# Substitutions in a minibinder against a DUF3828 domain-containing protein

The starting design was a 64-residue minibinder that met its target, a DUF3828 domain-containing protein, mainly through its first helix and fourth strand. Every structure and binding outcome described here was predicted by computation, and none was measured.

Target sequence: MRLVPLAASLFLALTGLANAQAYDTPQDLLEAFYEPYVSGEFYEDESPFRSAALQALYDADADSTPAGEMGALSFDPYIDGQDYELTDFVIGEPQIDGDTAIVDVDFRNFGAARHLTYDLVFEDGGWRIDDVVSTNPENQYRLSEIFAGAASIAN

Starting design: MEKYFLKKVYQLLRQKYGKDVIFVEELPSDDENEFIYKFKDEDSGEELIVVLFVEDGKIKYEII

In silico complex, binder last:
């Protein structure tokens, strides 16, 4: 009667901590988001990291993508590439203005320097990724613009 | 191995077939624009082969 709930409660508490999706700072958000790139694992669902606006872009892309296709993203916009071996990972000092923030992220991927600028928003009790920008001369992009371009072609 | 493609296929298969789908290995291909991934659905015992290829600037796939 009383013995089973204790073990279950401990398991749920540990599971809850391992799955926390409310990030109090831009740094906590981006550290958690990049964790799989270091560990070599994959999040099953990355939607908890996204703002409502960014998630809507992903959803629209999925809804307009025919079966047998992967959608608008032919590369990983969060590492500026299709494969990764990250070193020297640095999250820059956030520039916070109320419920928005801009954060630079720098790393080496297979030894090549990469630089990304994140637009973050605070919503629903935590920081979220709203957009990401690459100024790499060999691959310039803004994630929201990739999705917008794909939506225009699909119409 | 292009880990972004593996991630996309992994997520796609788990959404379509459930949480018991696991990645087994990448199989060789003679085409540099083609990637072949082997998965297993541990619930059914079924093997899944995903062929991912780039055609007309798009990433396409077939599940075998």
């Amino acid at each position: 009667m009383r013995l089973v709930p204790l073990a279950a409660s401990l398991f749920l508490a540990l599971t809850g901590l391992a799955n926390a999706q409310a990030y109090d700072t831009p740094q906590d958000l981006l550290e958690a988001f990049y964790e799989p790139y270091v560990s070599g694992e994959f999040y099953e669902d990355e939607s908890p990291f996204r703002s409502a606006a960014l998630q809507a872009l992903y959803d629209a892309d999925a809804d307009s993508t025919p079966a047998g296709e992967m959608g608008a993203l032919s590369f990983d916009p969060y590492i500026d590439g299709q494969d990764y071996e990250l070193t020297d990972f640095v999250i820059g000092e956030p520039q916070i203005d109320g419920d928005t923030a801009i954060v630079d992220v720098d790393f080496r991927n297979f030894g090549a320097a990469r630089h990304l600028t994140y637009d973050l928003v605070f919503e629903d009790g935590g920081w979220r990724i709203d957009d990401v920008v690459s100024t790499n001369p060999e691959n310039q992009y803004r994630l929201s613009e990739i999705f917008a371009g794909a939506a225009s072609i699909a119409n | 191995m292009e880990k972004y493609f593996l991630k996309k296929v992994y997520q796609l298969l788990r959404q379509k077939y459930g949480k018991d789908v696991i990645f087994v290995e990448e199989l060789p291909s003679d085409d540099e624009n083609e990637f072949i991934y082997k998965f297993k659905d541990e619930d059914s015992g079924e093997e899944l082969i995903v062929v991912l290829f780039v055609e007309d600037g798009k990433i396409k796939y077939e599940i075998i």

On the binder's helix, Y4 lay against target residues 73–76 and Q82, K7 formed salt bridges with target E46 and D76, and R14 paired with target E44. On the strand, I59 and Y61 made backbone hydrogen bonds to the target's G68–M70 loop. Below, residues belong to the binder unless assigned to the target.

## E to F at position 2, K to R at 8, Q to A at 11

Following these substitutions, the complex showed impaired predicted binding relative to the starting design. R8 added hydrogen bonds to the backbone of target M70 and L73, but alanine could not keep Q11's bond to target Y43. F2 remained peripheral.

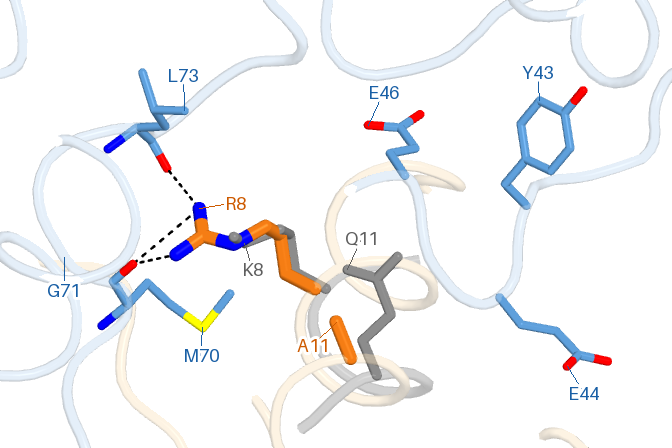
K to R at 8 and Q to A at 11 near target Y43, M70 and L73, with old side chains gray, new ones orange and target residues blue. Here and below, any dashes link polar atoms that lie close in one sampled model; some don't hold up in repeat predictions, and the text doesn't count them.

## K to E at position 3, Y to F at 4, K to D at 19

This variant was predicted to hold the target far less firmly than the starting design. Position 3 lost its hydrogen bonds to target Q82 and Y84, F4 lacked the hydroxyl that had bonded to target L73, and D19 left target E44. Replacing two lysines with acids probably suited this acidic surface poorly.

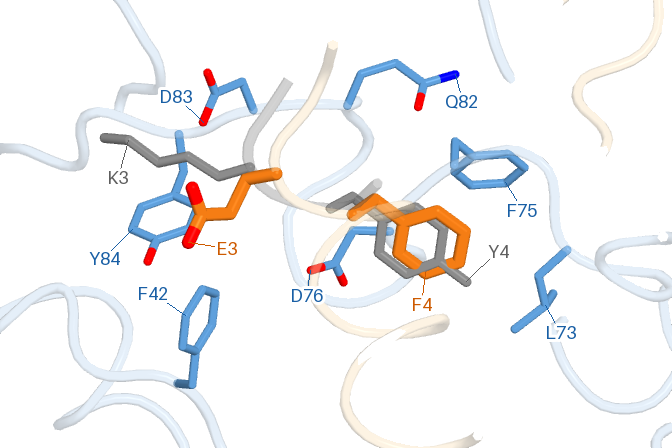
Y to F at 4 and K to E at 3 beside target L73, Q82, D83 and Y84.

## F to Q at position 5, K to R at 58, I to V at 59

The computed result was a loss of binding. The binder shifted, Q5 contacted target M70 instead of Q82, and V59 gave up both the backbone bond to target M70 and the contact with target S74.

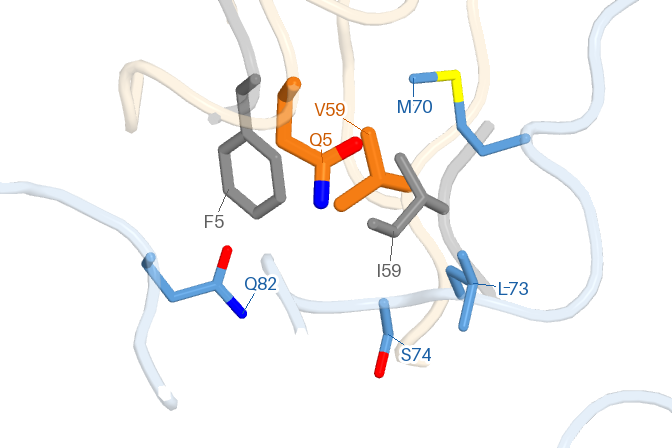
I to V at 59 and F to Q at 5 near target M70, S74 and Q82.

## K to R at position 3, Y to F at 4, F to Q at 5

Compared with the starting design, this set produced looser predicted binding. R3 gained a salt bridge with target D83 and Q5 a hydrogen bond to target Q82. These apparently did not offset the losses, which included position 4's bond to target L73 and I59's contact with target S74.

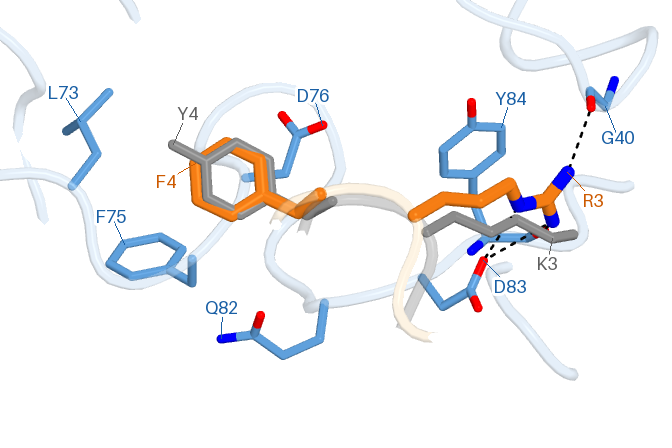
Y to F at 4 and K to R at 3 with target G40, L73, D83 and Y84.

## Y to F at position 4, F to L at 5, Y to H at 10

The modelled complex showed impaired binding. H10 still touched target F42, but L5 left target Q82. The binder shifted, losing backbone bonds from K3 to target Q82 and from I59 to target M70, which suggested poorer seating of both helix and strand.

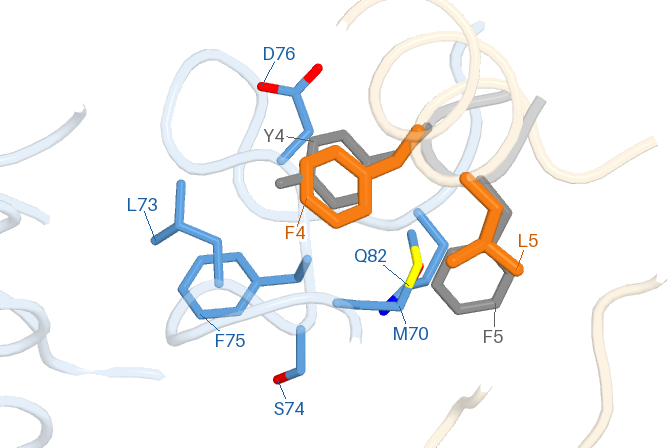
Y to F at 4 and F to L at 5 near target M70, L73 and Q82.

## E to Y at position 2, L to G at 6, Y to N at 61

With these substitutions, the binder was predicted to hold far less firmly. It could not be placed reliably, so its new contacts were unknown. Glycine may have destabilized the helix and removed packing against target F42, while asparagine lacked the ring that had covered target G68–M70.

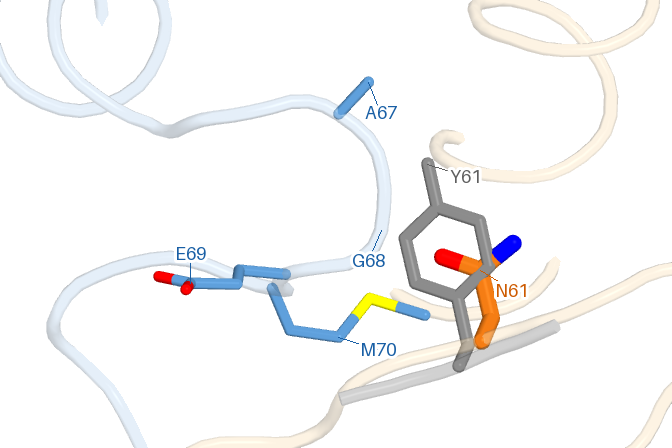
Y to N at 61, overlaid on the earlier design's pose, beside target G68, E69 and M70.

## Y to L at position 4, F to L at 5, L to M at 52

The prediction was a large loss of binding. M52 reached target M70, but L4 lost target L73, S74 and the backbone bond to target Q82, and L5 made no lasting contact. Leucines seemed poor replacements for the two broad aromatic rings.

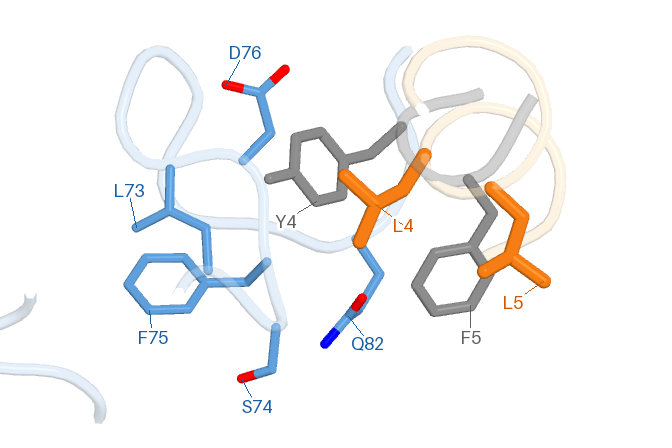
Y to L at 4 and F to L at 5 near target L73, S74, F75 and Q82.

## Q to N at position 11, L to R at 52

This pair gave looser predicted binding than the starting design. N11 bonded to the backbone of target E44 instead of Y43, and R52 found no stable partner. I59 and Y61 each lost a hydrogen bond to the target, so arginine may have disturbed the neighboring strand.

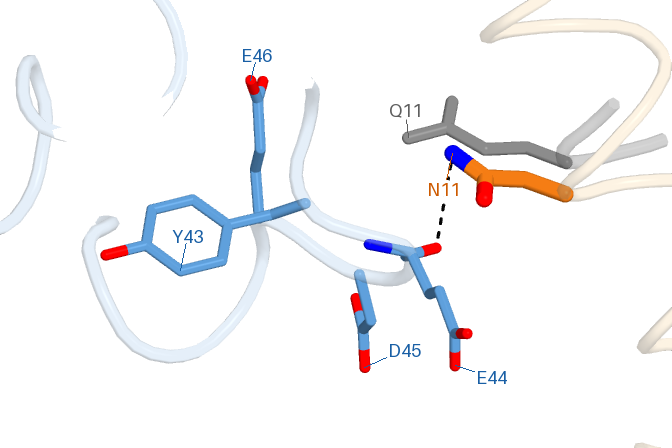
Q to N at 11 beside target Y43, E44, D45 and E46.

## Y to F at position 4, R to Y at 14

Following these substitutions, predicted binding was essentially unchanged. F4 kept the ring's packing without the bond to target L73, and Y14 touched target E44 without a salt bridge. Neither polar interaction appeared indispensable, but the variant was not carried forward.

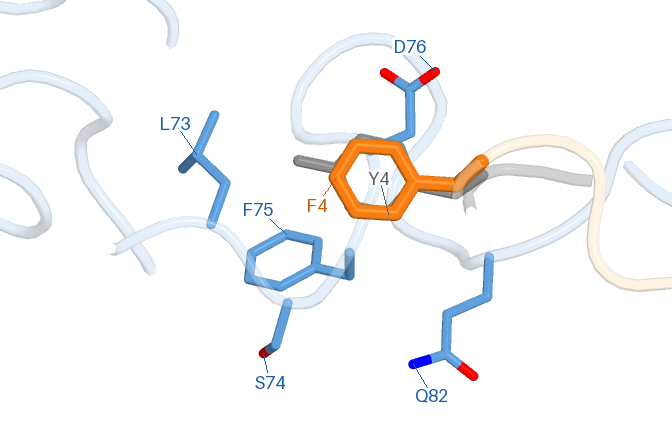
Y to F at 4 among target L73, S74, F75, D76 and Q82.

## F to M at position 5, K to A at 60

The modelled binder held the target less firmly. M5 only grazed target Q82, A60 lost most contact with target E69, and Y61 lost a hydrogen bond to target G68. Reduced packing at both sites was a plausible cause.

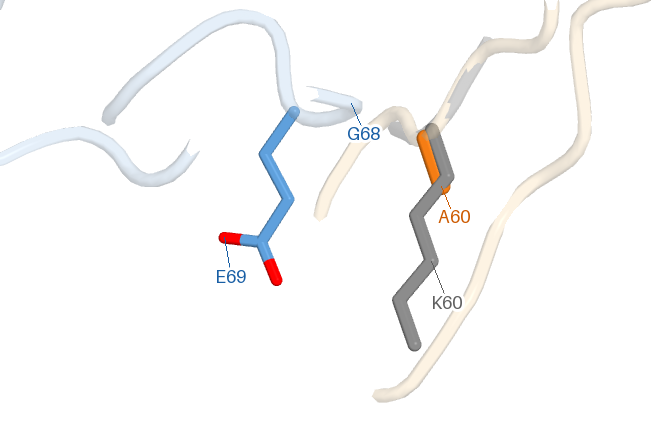
K to A at 60 beside target G68 and E69.

## Q to E at position 11, I to L at 64

The computed outcome was a loss of binding. E11 gave up the bond to the backbone of target Y43 and found no replacement, perhaps because target E44 and E46 repelled it. Position 64 stayed off the interface.

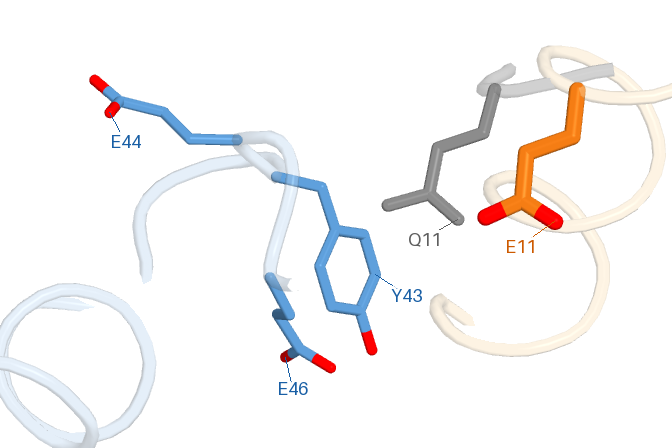
Q to E at 11 near target Y43, E44 and E46.

## M to F at position 1, Y to F at 4

Against the starting design, still the best design so far, this pair produced looser predicted binding. F1, like methionine, only brushed target D83. F4 lost the bond to target L73 and I59 left target S74, although these small changes did not clearly explain the result.

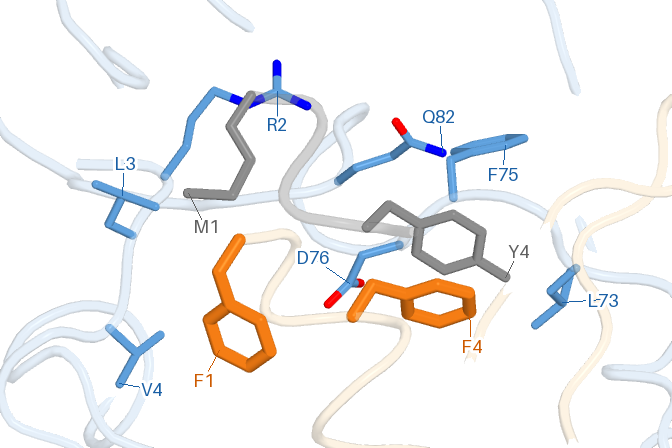
Y to F at 4 and M to F at 1 with target R2, L3, V4, L73 and Q82.

## K to E at position 7, L to F at 12, K to L at 60

The complex showed severely impaired predicted binding. E7 gained hydrogen bonds to target Y43 and Y84, but the salt bridges to target E46 and D76 vanished, leaving its negative charge close to the latter. F12 made no lasting contact and L60 still touched target E69, so the charge reversal was the likeliest cause.

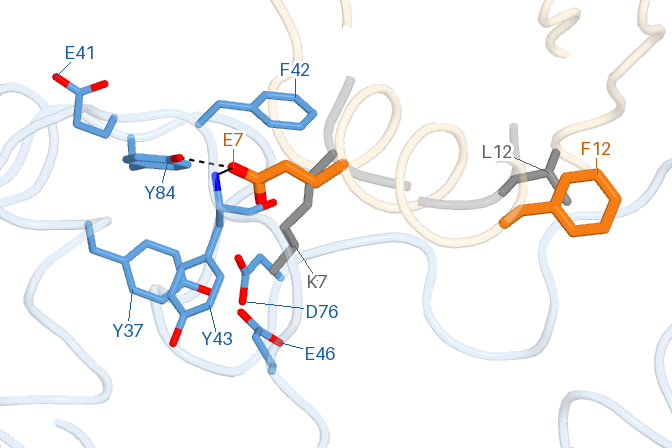
K to E at 7 and L to F at 12 with target Y43, E46, D76 and Y84.

## Y to H at position 10, Q to R at 15, I to V at 59

With these substitutions, the binder was predicted to hold the target more firmly, and it became the best design so far. Whereas Q15 had no regular partner, R15 reached a target helix, forming salt bridges with its D59 and D63 and resting against its A62. H10 and V59 both lost packing, which pointed to arginine as the probable source of the gain, though it was not tested alone.

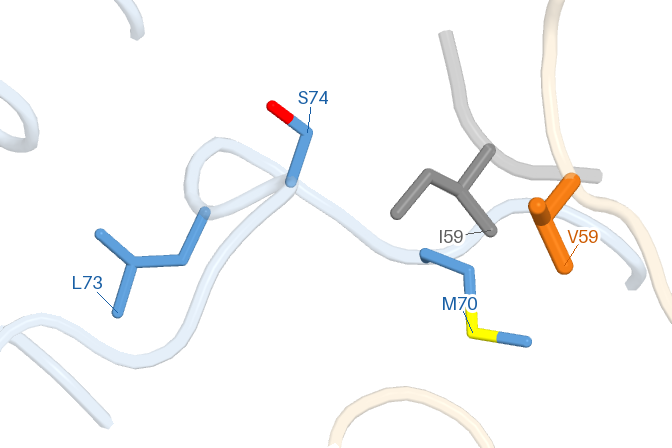
I to V at 59 near target M70, L73 and S74.

## Y to F at position 4, F to Y at 5, Q to E at 11

The prediction was a gain in binding over the preceding variant, and all three substitutions were kept. F4 preserved the ring's packing but not the bond to target L73, while Y5 added a hydrogen bond to the backbone of target S74. E11 formed a salt bridge with target R50, which Q11 had only brushed. Glutamate here had found no partner in the starting background, so the intervening substitutions may have brought it within reach.

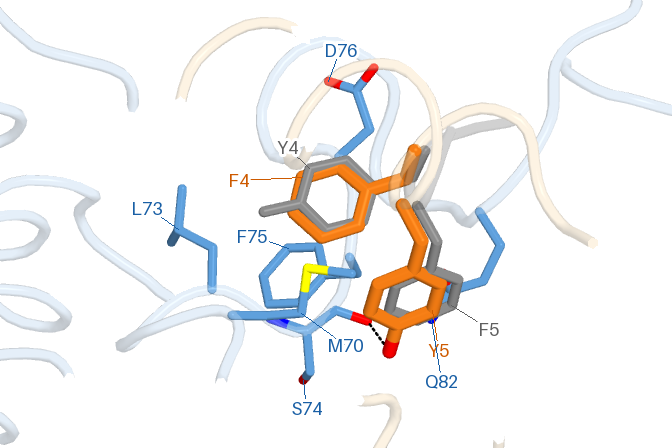
Y to F at 4 and F to Y at 5 among target M70, L73, S74 and Q82.

## E to S at position 2, K to F at 40

Compared with the best design so far, this pair produced tighter predicted binding and was retained. E2 had lain against target Q82 and D83. S2 hydrogen-bonded to the former and may have relieved repulsion from the latter. F40 stayed off the interface, and its contribution could not be separated.

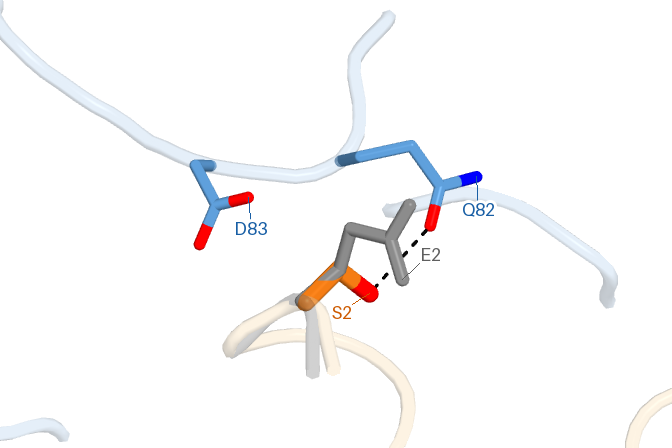
E to S at 2 beside target Q82 and D83.

## The accumulated substitutions

The best design overall carried S2, F4, Y5, H10, E11, R15, F40 and V59. It was predicted to bind far better than the starting design, with a confidently modelled interface.

Final design: MSKFYLKKVHELLRRKYGKDVIFVEELPSDDENEFIYKFFDEDSGEELIVVLFVEDGKVKYEII

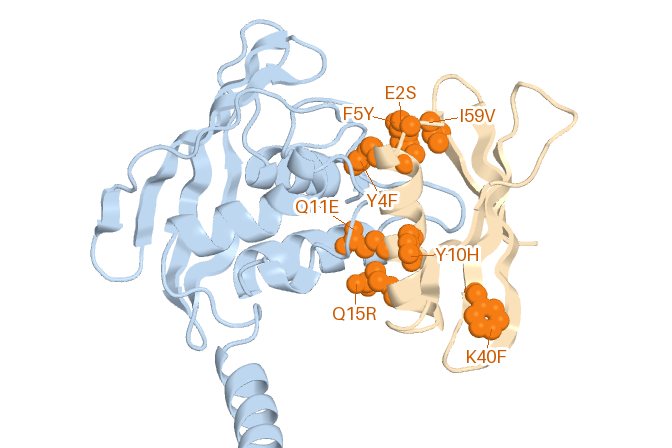
The final complex, with the target pale blue, the binder pale orange and side chains that differ from the start as orange spheres.

The predictions favored a helix whose charges complemented the target: K7 against target E46 and D76, R15 against target D59 and D63, and, less critically, R14 against target E44 or D45. Glutamate at 11 was favored only where it reached target R50. Near the start of the helix, they favored a small polar residue at 2 and aromatic rings at 4 and 5, with tyrosine at 5 bonding to the backbone of target S74. The target's G68–M70 loop was held by aromatic Y61 and hydrophobic side chains at 52 and 59.

Because substitutions came in groups, individual liabilities remained inferences. The predictions argued most strongly against combinations that placed acids at 3 and 19 or at 7, replaced the rings at 4 and 5 with leucine, or put glycine at 6 while removing the ring at 61.